A tyrosine lies exposed on a strand of NAD kinase from Lachnospiraceae, with nonpolar side chains beside it and charged ones farther out. This patch is the target site for a helical minibinder of 94 residues. Every structure and binding outcome described here comes from computed models of the complex, not from measurement.

Target sequence: MKNFLLVTRNMEVSRDWIDRLKAVIASRGGSLICLENPQDSTNPGSIPVPENTDGILTLGGDGTMIRAAQNTLGSGVPLIGINGGHLGYLCDLDPDGVDEAIDLLMEDRYEIESRMLLAGMVYDAQKKPDQESVALNDVVIVSRRPMEILCLTVYVNGQPLYTYHCDGMIFATPTGSTAYNLSAKGPIVDPKTRLILLTPINPHTLNSRSIVLDPNDIISVKLTARREGDEPVAEVSFDGNHRRQLVPGEELVVYRSREEIKMMKLSKMNFLERIRNKMQSN

Starting binder: SSVLRELAEGDPSDAAKLYMALVYIVEGIQEVPEEDWPRYVRERLEDLLRIVAPERSRVSEETAREIARIIREGLREGLTISEIVDRIQEYIRS

This is the structural model for those sequences.
């Protein structure tokens, strides 16, 4: 690959490093265009990817990588993340090794790894869906009020699965298995896999476990009042963004997105080694 | 079976919208006089198609009648909404 787009939150913080990177790429006959994206929100396809772009670079942590991936969605251009200080699950490169990494990228010495996305919509009381949102990690339902127990009925392909009494519910991708799902005691899953994880948050039954579903299943969720006159309110989020309400009479639907994220892989550190290193760096 | 089958077997977003439309049809039809069920089914599916396939937004009378028949039989058998929707999707895919 030859032409790169760098997406970063704040170019001034890293100006000297970016200027060196641009010079390194130019000396090898490539080009680097830099875009500043200071927003914390995600807006699929909002970043205009130049027509000749071969690869997208990000500088920061996993959150920066997630935002860049969503904001460049639909471009078909693969991404690689440069770690901003702490080892994450998504970023592949250390800033100190960037010169060698650029050589490998420009020599086409990399692999492409595709990551599944979830999509979802909330249907209102008039049975009209809102705008579709996507998640690289997870779709999460929690109460709008701390300590409130939700009554959530989950359907899979139209069949009721279970009615949960819980603090919330996580619908995770394989990539998201190491995010909130992990903290909620869900299993770690290799991100090359295709499946949907259902993990309840603090369920009020002792044997409520995560459930692994087929990647092509359609999942829906209804919030119900525990007693007549109760007015529970939940909040739905997609990778911690695109927050919206869910109330009784409304329904969340979750399914596999048509879109996937392509990631460039240069590191010889496989998924299992990355897990081990994360545990050691506690 | 043509445009609806393409939705069911195509883009996951379109398949999800079709699935939700069918669930809502089976839920809502129970408050509709049975003589009006084919029209109710047709209108609700055409509402969906105007959003997801506006150039092909018509549903045949035969398709609407067959879906109404599947719902009638399923409700008489005591099937759940999900079981009835499964049968409708089998018809659409056939």
């Amino acid at each position: 690959m030859k032409n790169f787009l760098l997406v970063t939150r704040n170019m001034e913080v890293s100006r000297d490093w970016i200027d060196r990177l641009k010079a390194v790429i130019a000396s090898r006959g490539g080009s680097l265009i830099c875009l500043e994206n200071p927003q914390d929100s995600t807006n699929p396809g909002s970043i205009p990817v130049p027509e000749n772009t071969d690869g997208i670079l990000t500088l920061g942590g996993d959150g920066t990588m997630i935002r860049a991936a969503q904001n460049t969605l639909g471009s078909g251009v693969p991404l690689i993340g440069i770690n901003g200080g702490h080892l994450g699950y998504l970023c592949d490169l250390d800033p100190d090794g960037v010169d060698e990494a650029i050589d490998l990228l420009m020599e086409d010495r990399y692999e492409i790894e595709s990551r599944m996305l979830l999509a979802g919509m909330v249907y209102d009381a008039q049975k009209k869906p809102d705008q579709e949102s996507v998640a690289l990690n997870d779709v999460v339902i929690v109460s709008r009020r701390p300590m409130e127990i939700l009554c959530l009925t989950v359907y899979v392909n139209g069949q009721p699965l279970y009615t949960y009494h819980c603090d919330g519910m996580i619908f995770a991708t394989p990539t998201g298995s190491t995010a909130y799902n992990l903290s909620a005691k869900g299993p770690i899953v290799d991100p090359k896999t295709r499946l949907i994880l259902l993990t309840p948050i603090n369920p009020h039954t002792l044997n409520s476990r995560s459930i692994v579903l087929d990647p092509n299943d359609i999942i829906s969720v209804k919030l119900t009042a525990r007693r007549e006159g109760d007015e529970p309110v939940a909040e739905v989020s997609f990778d911690g963004n695109h927050r919206r309400q869910l109330v009784p009479g409304e329904e969340l639907v979750v399914y596999r997105s048509r879109e996937e994220i392509k990631m460039m892989k240069l590191s010889k550190m496989n998924f299992l080694e990355r897990i081990r290193n994360k545990m050691q760096s506690n | 079976s043509s445009v609806l089958r393409e939705l069911a077997e195509g883009d996951p977003s379109d398949a999800a919208k079709l699935y939700m439309a069918l669930v809502y049809i089976v839920e809502g039809i129970q408050e509709v006089p049975e003589e009006d069920w084919p029209r109710y089914v047709r209108e609700r599916l055409e509402d969906l198609l105007r959003i997801v396939a506006p150039e092909r937004s018509r549903v045949s009378e035969e398709t609407a009648r067959e879906i109404a028949r599947i719902i009638r039989e399923g409700l008489r058998e005591g099937l759940t909404i999900s079981e009835i929707v499964d049968r409708i999707q089998e018809y659409i895919r056939s």

That tyrosine is the target's Y255. The binder faces the site mainly with helix 2, joined by D11 in the preceding loop and S82 in helix 5. Each mutant is made from the running best, initially the starting design, and compared with it.

The binder's S82 rests against the target's G158 and Q159. In the computational model, does S82→L tighten or loosen the complex?

Prediction: It loosens the complex. The mutant has no reliable placement on the target, so its contacts are unknown. Leucine may be too bulky for a spot so near the target's backbone, and serine stays.

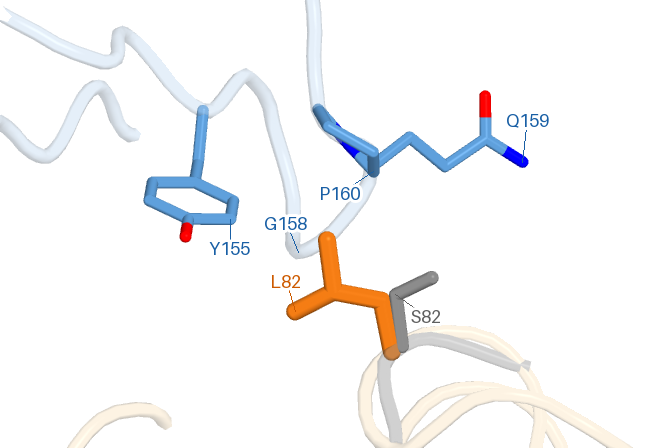
S82→L laid onto the earlier pose, with the old side chain gray, the new one orange, and target residues Y155, G158, Q159 and P160 blue. Only one of the repeated predictions is pictured each time, with dashes for its possible hydrogen bonds; a bond that most other predictions lack is treated as absent in the text.

Early in helix 2, S13 forms a hydrogen bond with the target's E132. Could S13→F give the binder a tighter hold?

Prediction: No, a far looser hold. The model finds no convincing way to seat this mutant. Phenylalanine gives up the hydroxyl and adds a large ring, for which there is probably no room.

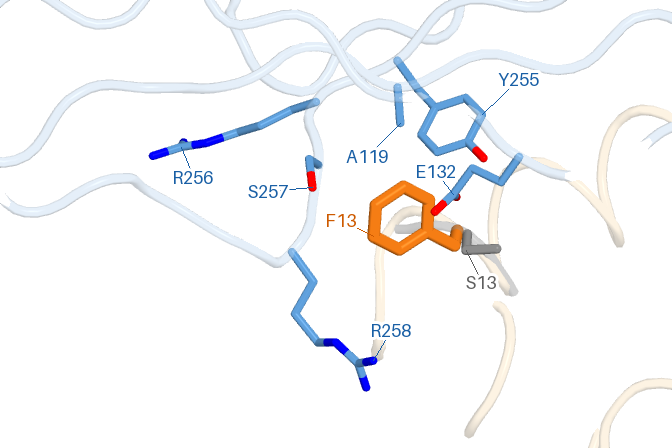
S13→F laid onto the earlier pose, near target residues E132, Y255 and R258.

Farther along helix 2, Y24 lies against the target's Y123 and K127 and hydrogen-bonds to E251. What's the binding verdict on Y24→E?

Prediction: Unfavorable, with much weaker binding and no dependable pose. A likely reason is that glutamate removes the ring's broad packing surface while bringing a negative charge toward the negative E251.

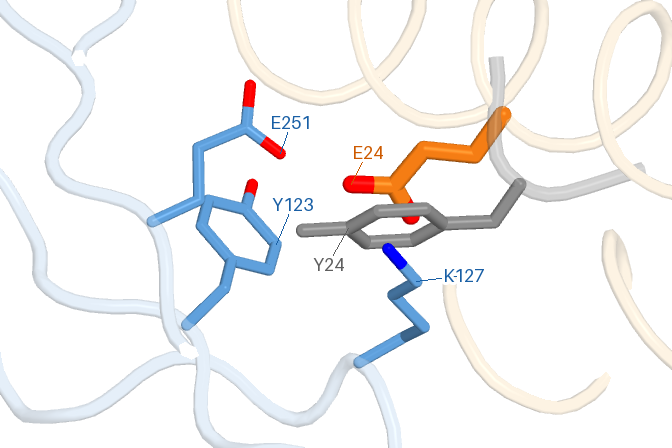
Y24→E with target residues Y123, K127 and E251.

The binder's S13 still has its hydrogen bond to the target's E132. Does S13→V tighten or loosen the modelled complex?

Prediction: Neither; binding is about the same. The binder does adopt a different pose, in which V13 touches the target's N216 and Y255. This packing may make up for the missing hydrogen bond, with valine small enough to be accommodated where phenylalanine is not. The starting design remains the running best.

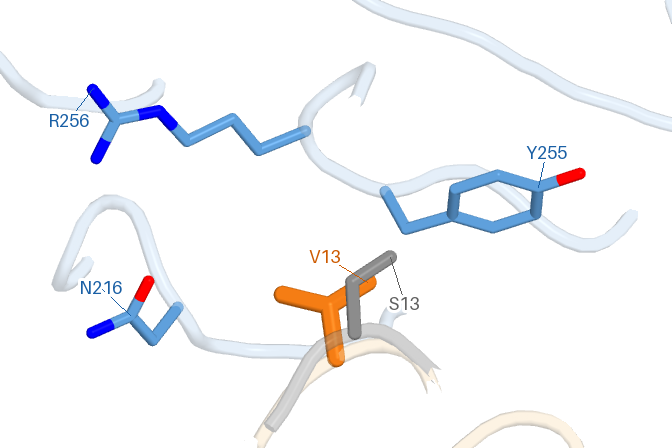
S13→V with the old binder laid onto the new pose, beside target residues N216, Y255 and R256.

M20, in helix 2, nestles among the target's Y123, E251 and V253. Could M20→I strengthen the binder's grip?

Prediction: No, the grip is far weaker, and no trustworthy pose emerges. Both side chains are nonpolar, which suggests that shape matters here. Methionine is long and flexible, whereas isoleucine branches next to the backbone and may not reach the same partners.

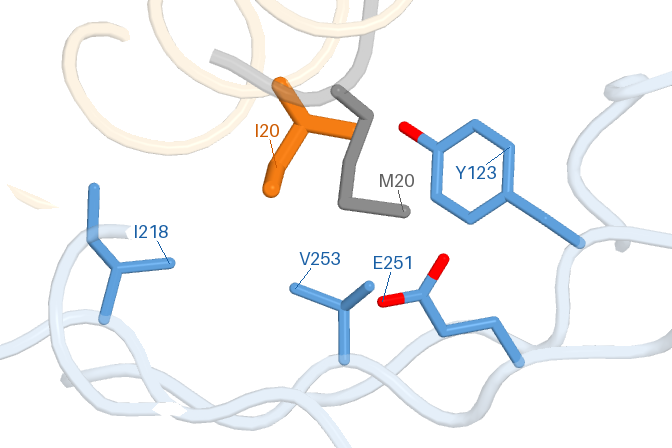
M20→I with target residues Y123, I218, E251 and V253.

E27, also in helix 2, makes a salt bridge with the target's K222. What's the binding verdict on E27→W?

Prediction: Unfavorable, with much weaker binding. The model cannot place the mutant with confidence. Tryptophan has no negative charge to offer the lysine, and its large ring apparently does not compensate.

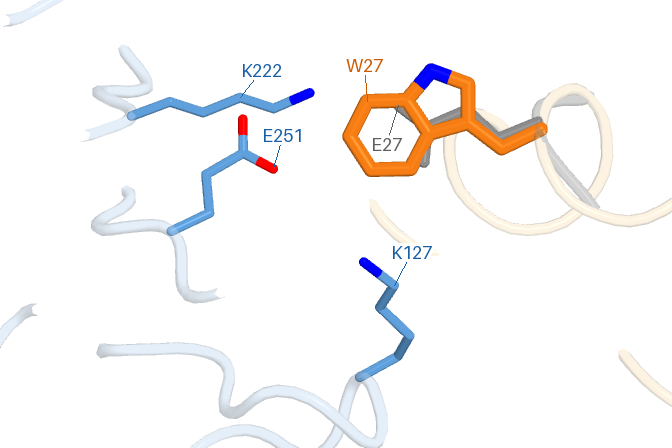
E27→W laid onto the earlier pose, near target residues K127, K222 and E251.

In helix 2, the methyl group of A16 touches the target's Y255. In the model, does A16→V tighten or loosen the complex?

Prediction: It tightens the complex. V16 keeps the contact with Y255 and also reaches the target's I218 and V253. Its extra methyl groups probably fill a nonpolar hollow that alanine leaves partly empty, shielding more surface from water. This mutant becomes the running best.

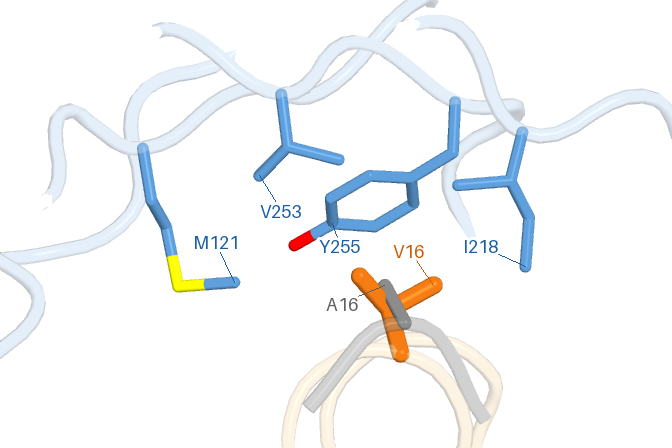
A16→V with target residues M121, I218, V253 and Y255.

With V16 in place, the binder's E27 still pairs with the target's K222. Could E27→W give a tighter hold in this background?

Prediction: No, a far looser hold, again without a credible pose. Better packing elsewhere does not rescue the substitution, which supports the idea that this position needs its charge, cannot take the bulk, or both.

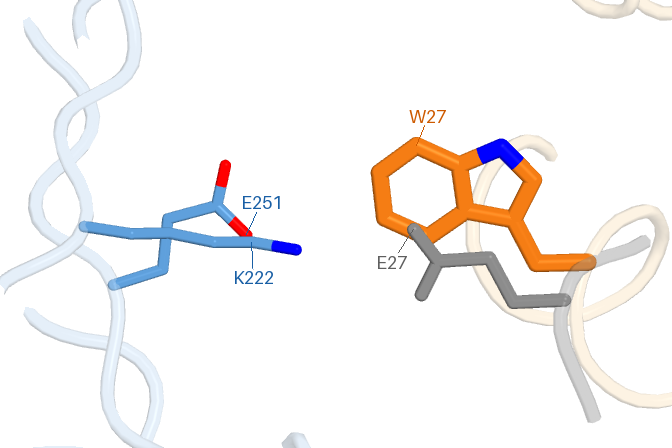
E27→W with target residues K222 and E251.

The binder's V16 sits against the target's I218, V253 and Y255. What's the binding verdict on V16→Y?

Prediction: Unfavorable, with far weaker binding. No reliable complex is available to inspect, but the series of alanine, valine and tyrosine suggests a hollow of limited size that a phenol ring overfills. Valine stays.

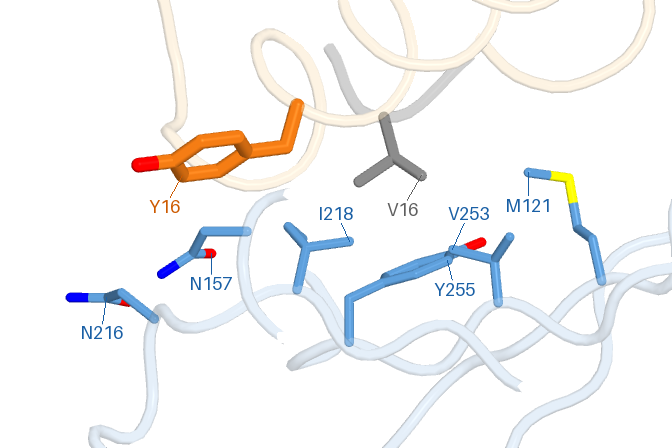
V16→Y amid target residues including I218, V253 and Y255.

In the running best, Y19 of helix 2 leans on the target's I218 and hydrogen-bonds to the backbone of G158. Does Y19→F tighten or loosen the computed complex?

Prediction: It tightens the complex greatly. F19 lacks the hydrogen bond, but keeps I218 and also lies against the target's N157. A hydroxyl must shed water to enter an interface, and its new bond does not always repay that cost. Removing it may also let the ring settle more comfortably, though the contacts alone do not explain so large a gain. The running best now carries V16 and F19.

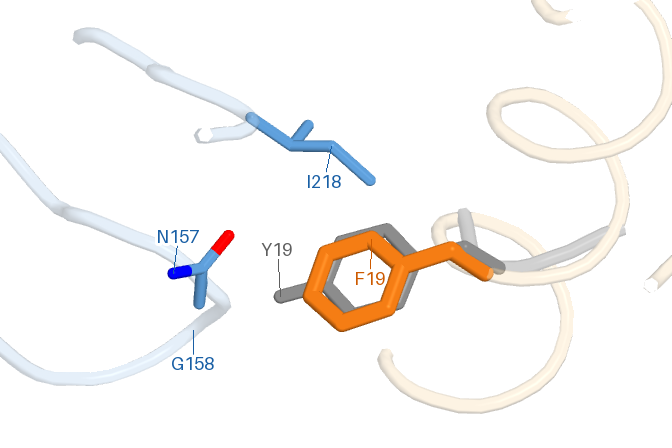
Y19→F with target residues N157, G158 and I218.

In the loop before helix 2, D11 forms a salt bridge with the target's R258. Could D11→W give the binder a tighter hold?

Prediction: No, a looser hold. W11 lies against R258, but the salt bridge is gone, as is the hydrogen bond from the binder's S13 to the target's E132. Contact between the ring and the arginine seems a poor exchange for those polar links, and D11 is kept.

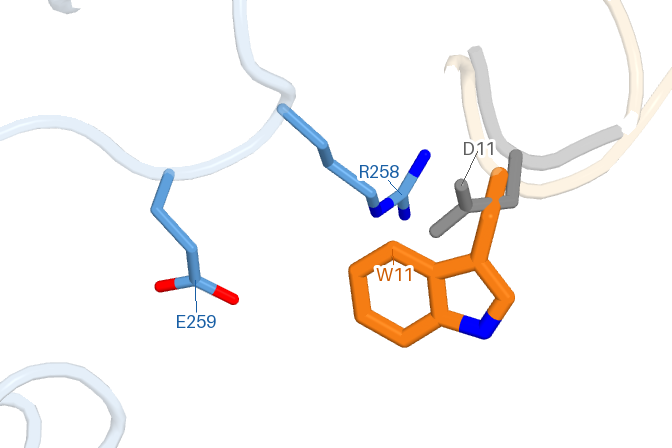
D11→W with target residues R258 and E259.

On helix 5, S82 now hydrogen-bonds to the backbone of the target's N157 while touching G158 and Q159. What's the binding verdict on S82→Y?

Prediction: Unfavorable, with much weaker binding. Y82 touches the target's G158, Q159 and P160, but the backbone bond disappears, and the binder's M20 loses contact with the target's V253. Taken with the leucine mutant, this suggests that bulk here props the binder away from the site. Serine stays.

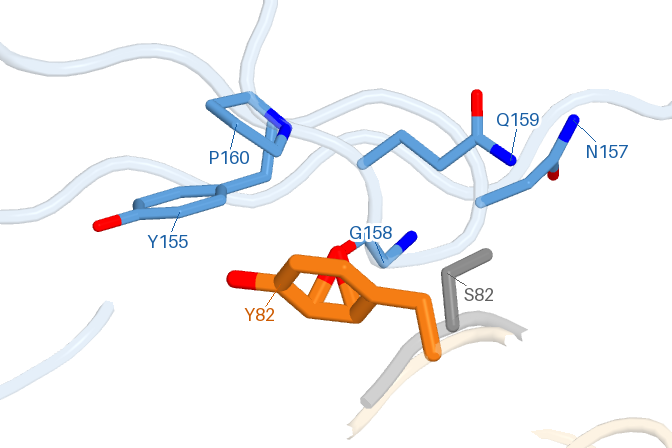
S82→Y with target residues Y155, N157, G158, Q159 and P160.

The ring of the binder's F19 meets the target's N157 and I218. In the model, does F19→L tighten or loosen the complex?

Prediction: It loosens the complex sharply, leaving the binder's placement uncertain. Leucine is nonpolar too, but shorter and not flat. Since both tyrosine and phenylalanine support a defined pose, the aromatic ring is probably what suits this surface.

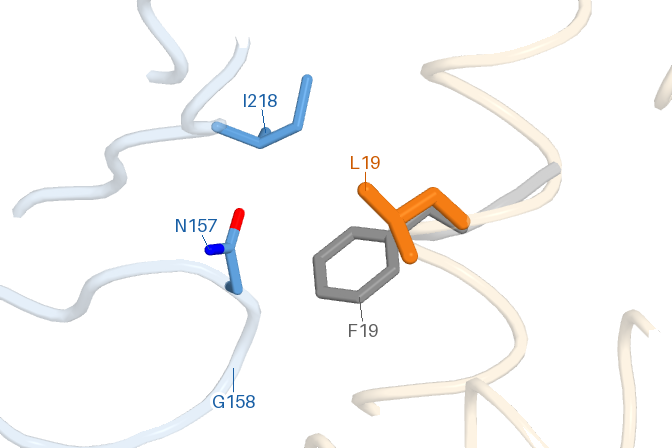
F19→L with target residues N157, G158 and I218.

At the start of helix 2, P12 rests on the target's R258. Could P12→Q give the binder a firmer hold?

Prediction: No, a looser hold. Q12 touches the target's Y255 and hydrogen-bonds to the backbone of R256, but it does not meet R258, and the binder's M20 loses contact with the target's E251. Proline's rigid ring may help set the helix in position, so replacing it could cost more than the new contacts return.

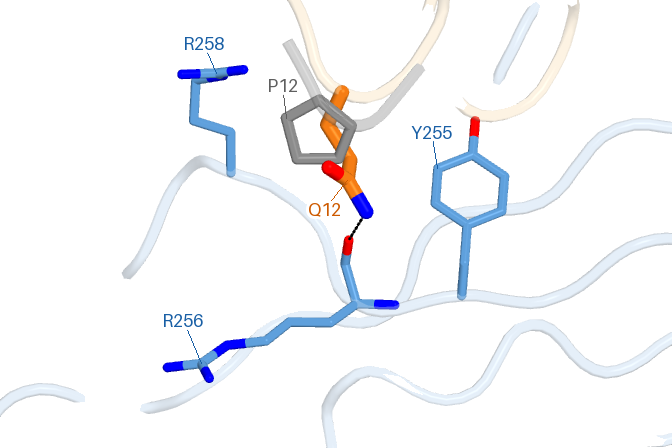
P12→Q with target residues Y255, R256 and R258.

The best design overall carries A16→V and Y19→F. Its interface is modelled with confidence, and it is predicted to bind far better than the starting design.

Final binder: SSVLRELAEGDPSDAVKLFMALVYIVEGIQEVPEEDWPRYVRERLEDLLRIVAPERSRVSEETAREIARIIREGLREGLTISEIVDRIQEYIRS

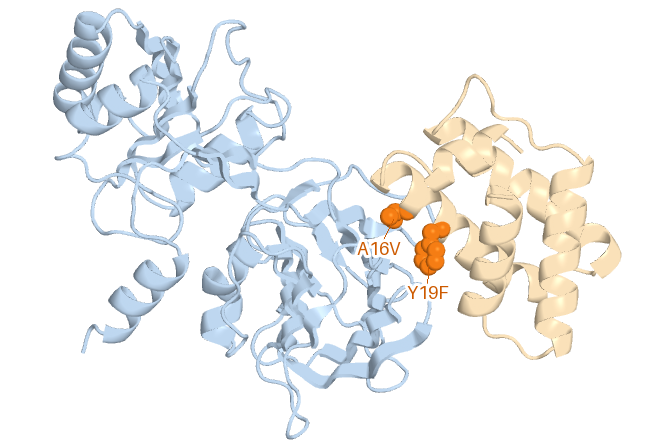
The whole final complex, with the target pale blue, the binder pale orange, and the side chains from A16→V and Y19→F as orange spheres.

The predictions favor a binder whose helix 2 lays closely fitted nonpolar side chains against the target's Y123, I218, V253 and Y255. Binder positions 16, 19, 20 and 24 carry this core. Among the residues tried, position 16 does best with a compact, branched valine, 19 with an aromatic ring lacking a hydroxyl, and 20 with a long, flexible methionine. Position 24 suits a tyrosine, which both packs and hydrogen-bonds to the target's E251.

Around that core, the models favor acidic binder residues at 11 and 27, opposite the target's R258 and K222, along with proline at 12 and a small serine at 82. Position 13 accepts serine or, with a changed pose, valine. The changes to avoid are large rings at 11, 13, 16 and 27, added bulk at 82, loss of the ring at 19, branching near the backbone at 20, and a negative charge at 24. On this surface, predicted binding appears to depend more on how well each side chain fits than on gaining size or another hydrogen bond.